Editing a nanobody against a Mucilaginibacter Arm DNA-binding domain protein

The starting design is a 115-residue nanobody that sits against a mostly helical surface of its target, an Arm DNA-binding domain-containing protein from an unclassified Mucilaginibacter. No binder here has been made or tested, and every structure and outcome is computed.

Target sequence: MVTYRVLLDTRRPKSDGTYAVIIRTTFNRKSSTSNTGVWIQKEFWCDNKSNVISTHPNHKLLNKKITEVYLKVQKSVIELEAEEDFSFDGLKDQLDGSRKAQKISNSMSFNQYANQLVAEMFAINKAGNAIIYQTATNRLMGYTNKPVLKFTEINYTFLDGFRRQLIK

Starting nanobody: EVQLVESGGGLVQAGESLRLSCAASGSTTPPYRMGWYRQPPGKQREGVAAIDRSDTTRYAESVKGRFAISKANAKNTVYLQMNSLRPEDTAVYYCKVRIYYLRYWGQGTQVTVSS

In silico complex, binder last:
């Protein structure tokens, strides 16, 4: 079972006396860390709450960032576990490649995206939902009579035309 | 855009072999993990075999010793050698690749093993 801790990494101080807030992921008594990008003096860290205390002038923004990174790590671990594919090396690859993956994802067509969602639902034992989405996607692609449907082609006029064809 | 092209499926008799291949085109980034899933008739899709960047392989228990996964990194291609095929191996076989957090699935290739 994978566990998570948010902590201040007191082993590696910066020259200005701050420490990194890290997320420790533990599995089978082995650990890996992910950096939140937050650096803070020890006196502003609460170990019991695992957060930046309210006396720090930017505590709200910093705690928001810590939470965002925590949830991203947790989501990635859950995805990898569901695929029976969890390893620390694979987790690091998935997390570190977020910006590069965003560039790749920006070129994805609607039908490619829908197909990947359907396939993933089948893979995680949600076959009922997968069949519904697959049927809808197949009907939509049949309506377009094109091998590729871009997200920019899907607007109100397009959907209204599709709706009208369905009721014929 | 990244596309997966599967090939090698077909109809065979029990005990025979087939080799599936899957090429990941449209990406200059090598996949971290490539693998195969299958969906038997009327059943959920299940993992079969996978190979990662460091050549670590994983197999479903039902196929260990009979199936072998390999890859050709220069072609972003993964192969599944299926030996000693059984009727219960009948399924649509899907290629899956993972590039960072992105998951891509092939359209599937039918494998039918008659008794």
């Amino acid at each position: 079972m994978v566990t998570y801790r948010v902590l201040l990494d007191t082993r590696r101080p910066k020259s200005d006396g701050t420490y990194a807030v890290i997320i420790r992921t533990t599995f089978n008594r082995k650990s890996s860390t992910s950096n939140t990008g937050v650096w803070i003096q020890k006196e502003f860290w609460c170990d019991n709450k695992s957060n930046v205390i309210s006396t720090h002038p930017n505590h709200k923004l910093l705690n928001k960032k810590i939470t965002e990174v925590y949830l991203k790590v947790q989501k990635s671990v859950i995805e990898l576990e569901a695929e029976e594919d969890f390893s620390f090396d694979g987790l690091k690859d998935q997390l570190d490649g977020s910006r590069k993956a965003q560039k790749i994802s920006n070129s994805m067509s609607f039908n490619q995206y829908a197909n990947q969602l359907v396939a993933e639902m089948f893979a995680i034992n949600k076959a009922g939902n997968a069949i519904i989405y697959q049927t809808a996607t197949n009907r939509l692609m049949g309506y377009t009579n094109k091998p590729v449907l871009k997200f920019t082609e899907i607007n109100y006029t397009f959907l209204d035309g599709f709706r009208r064809q369905l009721i014929k | 855009e990244v596309q997966l092209v599967e090939s090698g499926g077909g109809l065979v008799q029990a005990g025979e072999s087939l080799r599936l291949s899957c090429a990941a085109s449209g990406s200059t980034t090598p996949p971290y993990r490539m693998g195969w899933y299958r969906q038997p008739p009327g059943k959920q899709r299940e993992g079969v075999a996978a190979i990662d960047r460091s050549d670590t392989t994983r197999y479903a228990e039902s196929v260990k010793g009979r199936f072998a996964i390999s890859k050709a990194n220069a072609k972003n291609t993964v192969y599944l050698q299926m030996n000693s095929l059984r009727p219960e191996d009948t399924a649509v076989y899907y290629c899956k690749v993972r590039i960072y957090y992105l998951r891509y699935w092939g359209q599937g290739t039918q494998v039918t093993v008659s008794s």

Numbering runs sequentially along each chain, without an antibody scheme. The binder's CDR3 lies across the target's helices, while CDR1 and CDR2 face an acidic stretch from target Glu83 to Asp93 that includes a short loop. Framework residues meet the target between Gln112 and Asn125. Every edit is to the binder, and each trial is compared with the current lead, initially this design.

Upon Tyr32Lys and Tyr104Phe, the complex is predicted to form far less readily. Tyr32, in CDR1, hydrogen-bonds to target Asp89 and the Gly90 backbone and rests against both and Asp93. Tyr104, in CDR3, touches target Met108 and Gln116. Lysine suits the local charge but lacks a flat ring, and phenylalanine drops a hydroxyl. The variant has no reliable placement, so there are no new contacts to read.

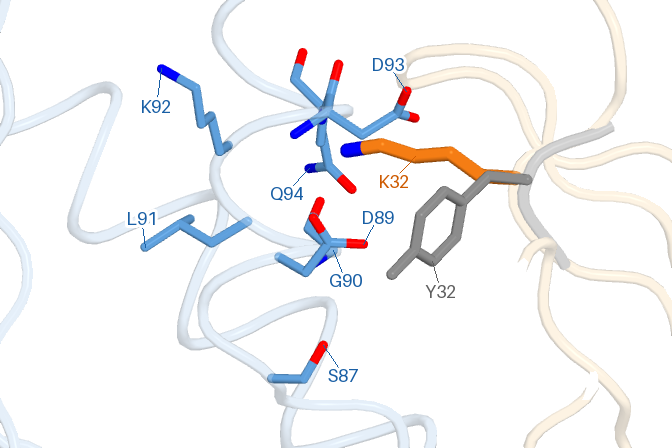
Tyr32Lys near target Asp89, Gly90 and Asp93, with the old side chain gray, the new one orange and target residues blue. Here and below, any dashes link polar atoms that lie close in one sampled model; the text goes by what most predictions agree on, which may be fewer bonds.

The Arg58Leu and Arg103Ile pair severely compromises predicted affinity. Arg58, in CDR2, hydrogen-bonds to the backbone of target Glu84, while Arg103, in CDR3, forms a salt bridge with target Glu83 and a hydrogen bond with Gln94. Hydrocarbon side chains can make none of these bonds, which may be why no dependable pose emerges.

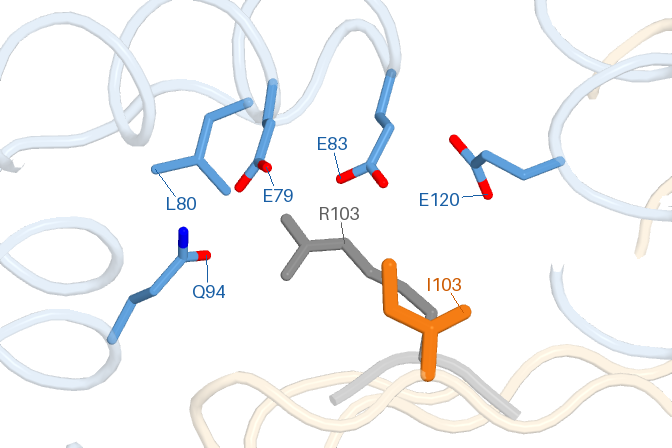
Arg103Ile near target Glu79, Glu83 and Gln94.

With Tyr32Lys and Leu102Pro, affinity will probably fall sharply. Beyond the loss of the Tyr32 ring, proline replaces a CDR3 leucine that nestles against target Ala101 and Ile104, and it constrains the backbone. Either edit could account for the uncertain docking.

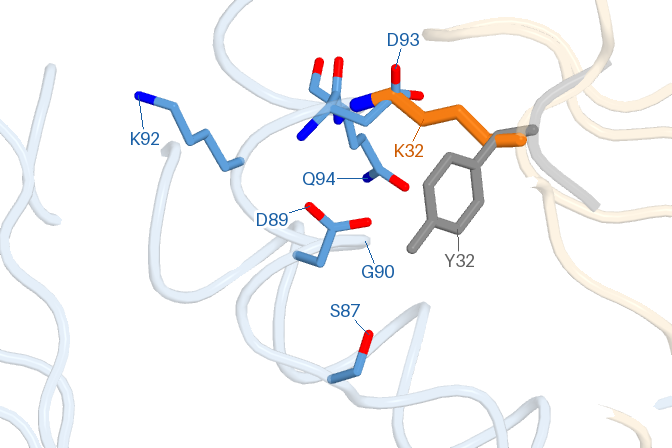
Tyr32Lys near target Asp89, Gly90 and Asp93.

Tyr101Thr strengthens predicted binding. The CDR3 tyrosine lies against target Gln94, Ser98 and Ala101 and hydrogen-bonds to Gln102. Threonine keeps only the Gln94 contact, but binder Arg98 gains a salt bridge to target Glu83. I suspect the smaller side chain lets the loop settle more favorably against the acidic patch. This becomes the current lead.

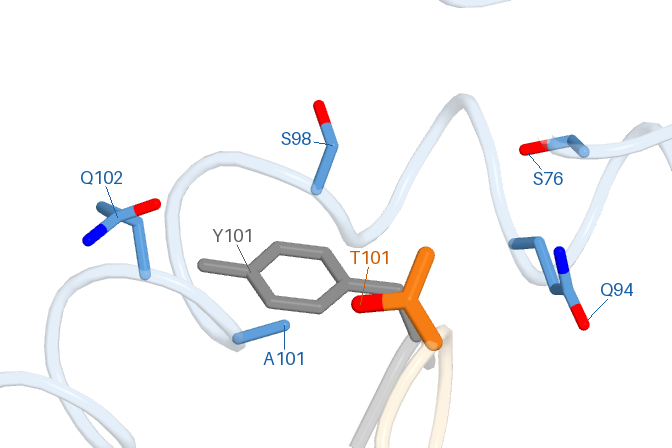
Tyr101Thr near target Gln94, Ser98, Ala101 and Gln102.

Upon Tyr100Asp, the modelled complex forms much less readily. This CDR3 ring lies along a target helix, covering Asp93, Gly97, Lys100 and Ala101. Glycine and alanine leave a shallow surface well suited to a flat side chain. Aspartate probably covers too little of it while bringing negative charge near target Asp93, and the binder finds no clear position.

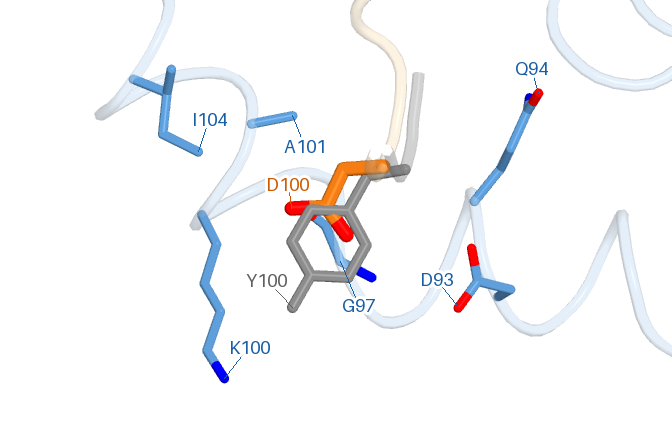
Tyr100Asp near target Asp93, Gly97, Lys100 and Ala101.

The Thr101Leu and Arg103Ser edits greatly compromise computed affinity, leaving the pose unresolved. Leucine puts more bulk beside target Gln94. Serine is too short and uncharged to reproduce Arg103's contacts with target Glu83, Gln94 and, in the current lead, Glu120. Losing the arginine is a plausible cause, though the edits are not separated.

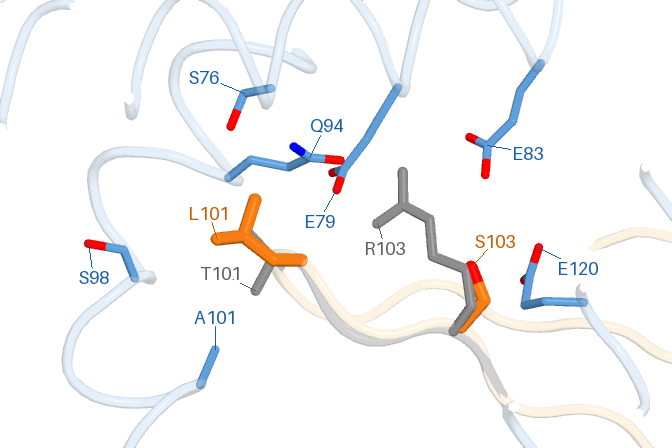
Thr101Leu and Arg103Ser near target Glu83, Gln94 and Glu120.

In the event of Arg98Tyr, affinity is expected to drop steeply. Arg98 reaches from CDR3 to form salt bridges with both target Glu83 and Asp85. A neutral ring cannot compensate those carboxylates, and no convincing pose remains. Since this edit stands alone, it argues directly for the arginine.

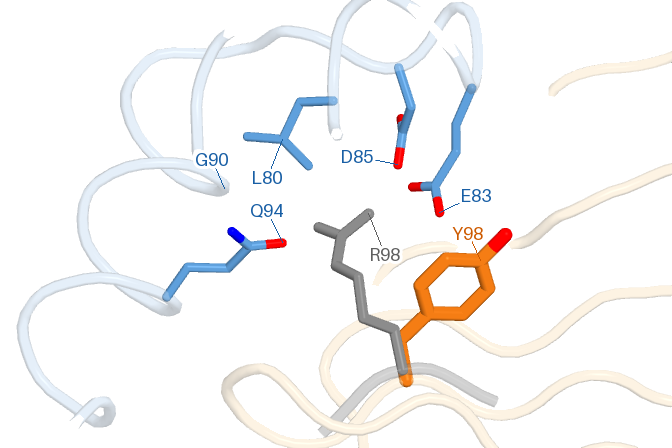
Arg98Tyr near target Leu80, Glu83 and Asp85.

Leu102Phe markedly weakens predicted binding. Phenylalanine is hydrophobic too, yet the variant cannot be placed with any assurance. The spot against target Ala101 and Ile104 seems to select for shape, with a branched leucine fitting where a larger, rigid ring does not.

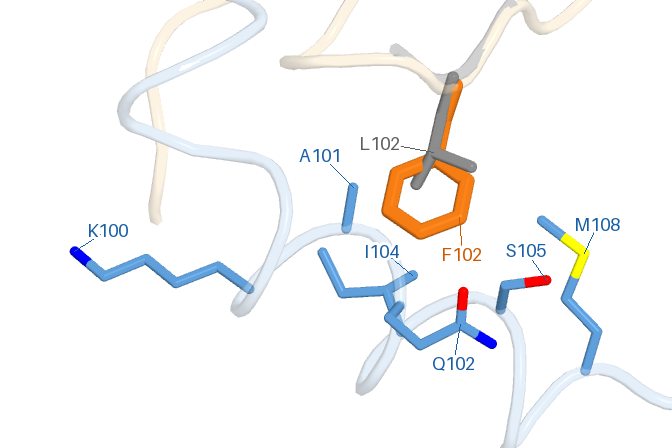
Leu102Phe near target Ala101, Ile104 and Ser105.

Upon Tyr32Thr and Arg103His, the complex is computed to form far less readily. Threonine keeps a hydroxyl but lacks tyrosine's reach toward target Asp89 and Gly90. Histidine, shorter than arginine and mostly neutral, is a poor partner for target Glu83. The pose is indeterminate, and both losses may contribute.

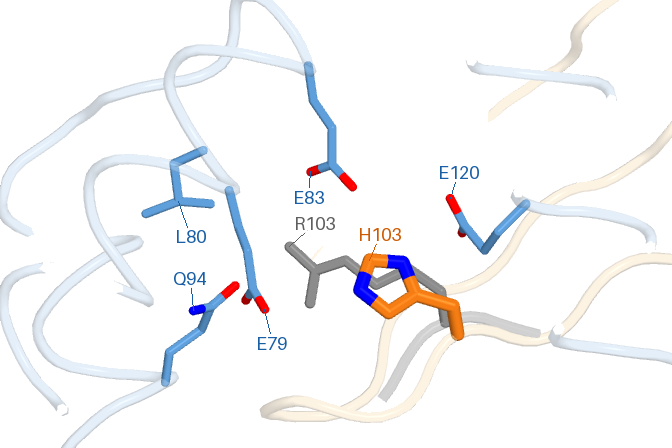
Arg103His near target Glu79, Glu83 and Gln94.

The Arg98Glu and Tyr100Phe pair heavily compromises predicted affinity, with no trustworthy pose. Glutamate would face target Glu83 and Asp85 with like charge, whereas phenylalanine retains a ring for the helix around target Gly97. The charge reversal is the likelier culprit, given Arg98Tyr, but we cannot clear the phenylalanine.

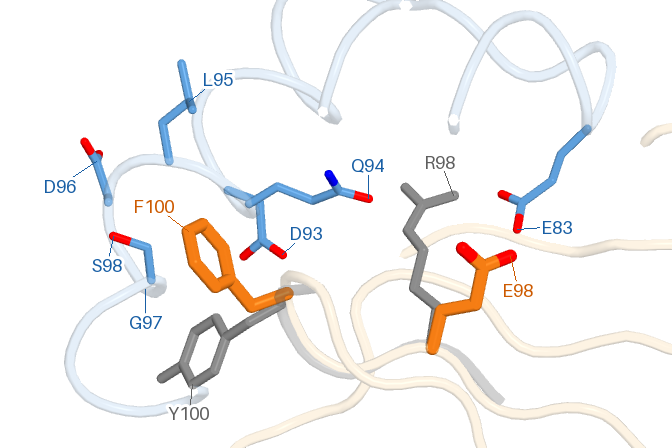
Arg98Glu and Tyr100Phe near target Glu83, Asp93 and Gly97.

With Arg53Leu, affinity will probably decrease a great deal. This CDR2 arginine forms a salt bridge with target Asp93, which leucine cannot replace. The binder loses its defined placement, suggesting that this charge pair helps anchor it.

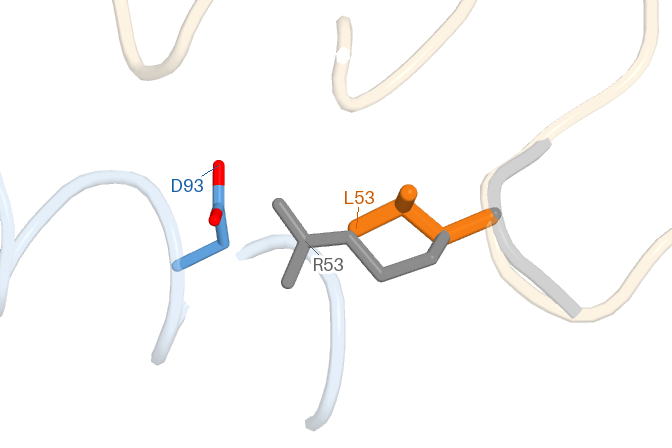
Arg53Leu near target Asp93.

Thr29Val with Asp52Asn strengthens modelled binding. Position 29, in CDR1, has no persistent target contact before or after. In CDR2, Asp52 has none either, but Asn52 grazes target Asp85, and binder Arg33 gains a hydrogen bond to the backbone of target Glu83. Removing a negative charge beside the acidic loop is a reasonable explanation, although Val29 may also contribute. Both edits pass into the current lead.

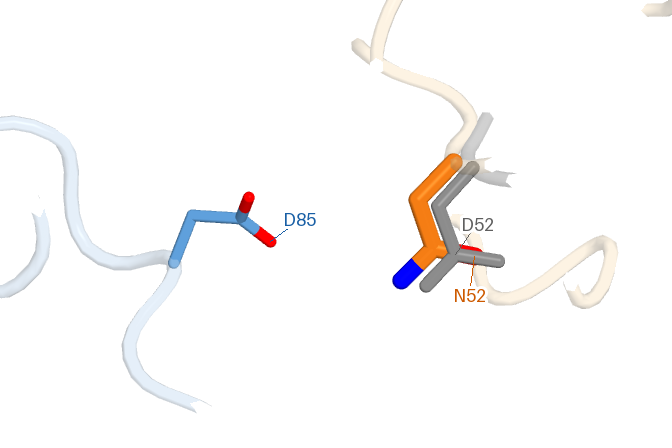
Asp52Asn near target Asp85.

Upon Arg33Tyr, the predicted complex forms less readily. The CDR1 arginine gives up its salt bridge to target Asp85 and its hydrogen bond to the Glu83 backbone, and tyrosine simply rests on those residues. Binder Tyr100 picks up target Ile104 and binder Arg103 picks up target Glu79, but neighboring Tyr32 loses its hydrogen bonds to target Asp89 and Gly90. The added packing apparently does not repay the lost polar bonds, and the current lead stands.

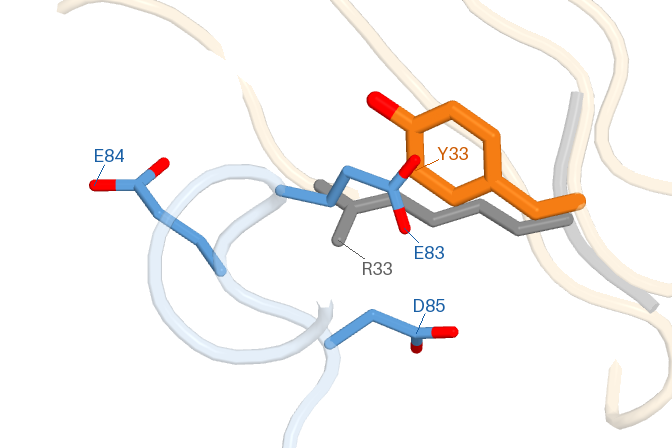
Arg33Tyr near target Glu83, Glu84 and Asp85.

The Arg33Tyr and Tyr104His edits severely compromise expected affinity. Histidine offers target Met108 a smaller, more polar ring than tyrosine does. Arg33Tyr alone costs less and keeps a defined pose, while this pair has none, so the histidine probably adds harm of its own.

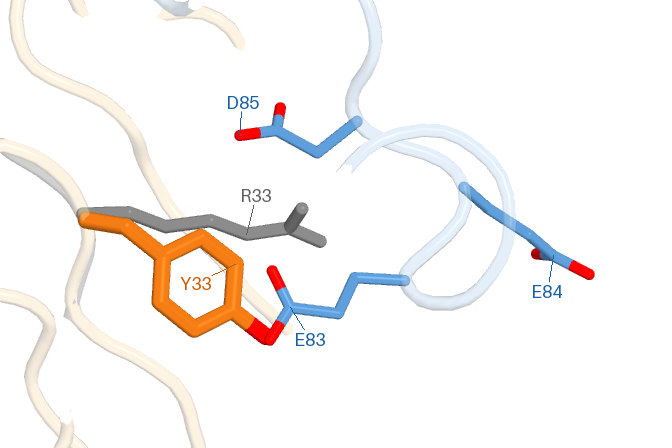
Arg33Tyr near target Glu83, Glu84 and Asp85.

In the event of Arg58Tyr and Leu102Ser, affinity will probably fall a long way. Arg58 now lies against target Glu84 as well as bonding to its backbone, and tyrosine removes the positive charge there. Serine would leave target Ala101 and Ile104 largely uncovered. With no settled pose, I cannot apportion the loss.

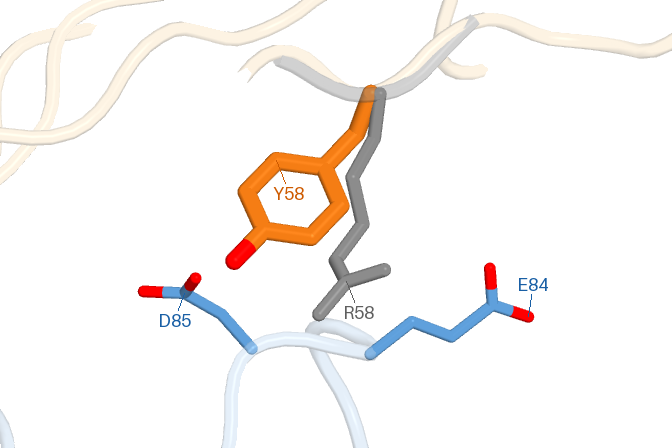
Arg58Tyr near target Glu84 and Asp85.

Thr28Ile with Arg33Tyr strengthens predicted binding, and both join the current lead. Tyr33 again rests on target Glu83 and Asp85, but this time binder Tyr32 keeps its hydrogen bonds. Binder Arg53 adds a salt bridge to target Asp89, and binder Tyr100 and Arg103 reach target Ile104 and Glu79. In the framework, Arg45 leaves target Phe122, and Trp105 loses its backbone bond to target Gln116 and its packing against Glu120.

Because Arg33Tyr alone is unfavorable on the same background, Thr28Ile makes the difference. Yet neither residue at position 28 holds a contact with the target, so the contacts do not explain how. An effect on the shape of CDR1 is one possibility.

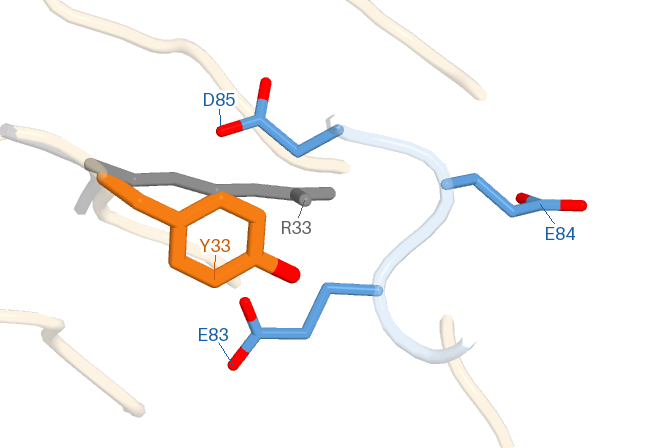
Arg33Tyr near target Glu83, Glu84 and Asp85.

Upon Arg58Leu and Leu102Met, the complex is expected to form much less readily, and its pose is uncertain. Arg58 by now also forms a salt bridge with target Glu84, which leucine forfeits along with the backbone hydrogen bond. Methionine stays hydrophobic against target Ala101 and Ile104, but is unbranched and more flexible. Either edit could be responsible.

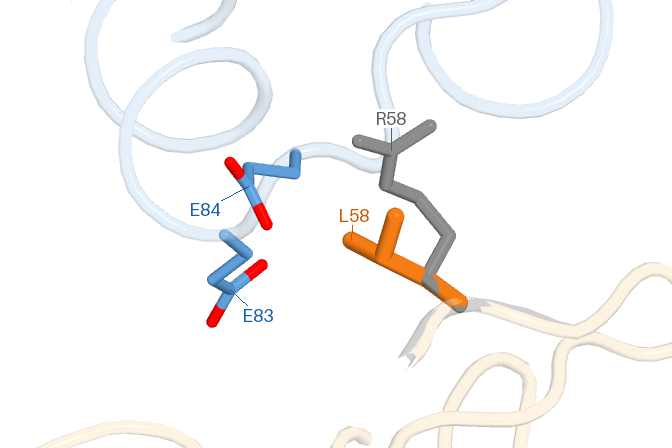
Arg58Leu near target Glu83 and Glu84.

The Tyr32Arg and Ser54His pair greatly compromises predicted affinity. Arg32 forms a salt bridge with target Asp93 but abandons tyrosine's contacts with Asp89 and Gly90. In CDR2, His54 hydrogen-bonds to target Asp89, which serine only brushes. Binder Asn52 and Arg98 gain bonds to target Glu84, while binder Tyr33 and Asn52 lose interactions with target Asp85, and binder Arg98 comes off target Leu80. The new polar bonds seem not to make up for the disturbed fit.

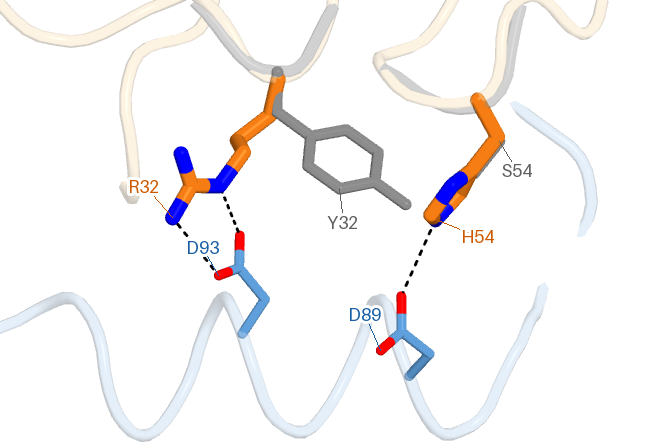
Tyr32Arg and Ser54His near target Asp89 and Asp93.

The best design overall carries Thr28Ile, Thr29Val, Arg33Tyr, Asp52Asn and Tyr101Thr. It is predicted to bind far better than the start, with moderate confidence in the modelled interface.

Final nanobody: EVQLVESGGGLVQAGESLRLSCAASGSIVPPYYMGWYRQPPGKQREGVAAINRSDTTRYAESVKGRFAISKANAKNTVYLQMNSLRPEDTAVYYCKVRIYTLRYWGQGTQVTVSS

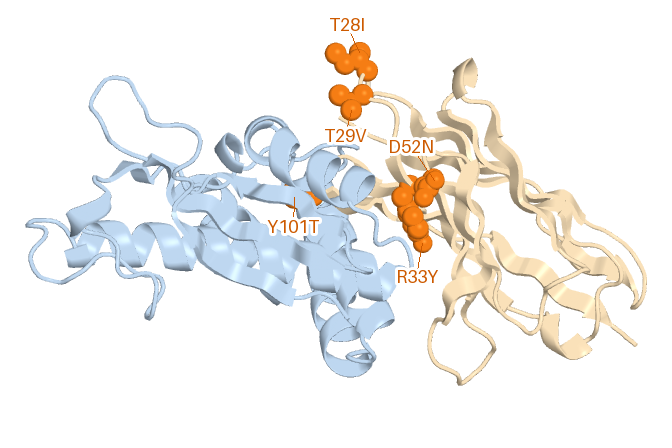
The whole final complex, with the target pale blue, the binder pale orange and side chains that differ from the start as orange spheres.

The predictions favor a binder that meets this target's acidic residues with well-placed arginines: Arg53 for target Asp89 and Asp93, Arg58 for Glu84, Arg98 for Glu83 and Asp85, and Arg103 for Glu79 and Glu83. Along the helices they favor binder Tyr32 over target Gly90, Tyr100 over Gly97, Leu102 against Ala101 and Ile104, and Tyr104 on Met108, with a small threonine at binder position 101. The evidence is firmest for binder positions 53, 98, 100, 101 and 102, where single edits isolate the effect.

Neutral Asn52 suits the target's acidic loop, though it is tried only alongside Val29, and Tyr33 is favored only with Ile28. The things to avoid are stripping the four arginines, putting negative charge near the target's carboxylates, enlarging Leu102 to a ring, and trading Tyr32 for a basic residue merely because its surroundings are acidic.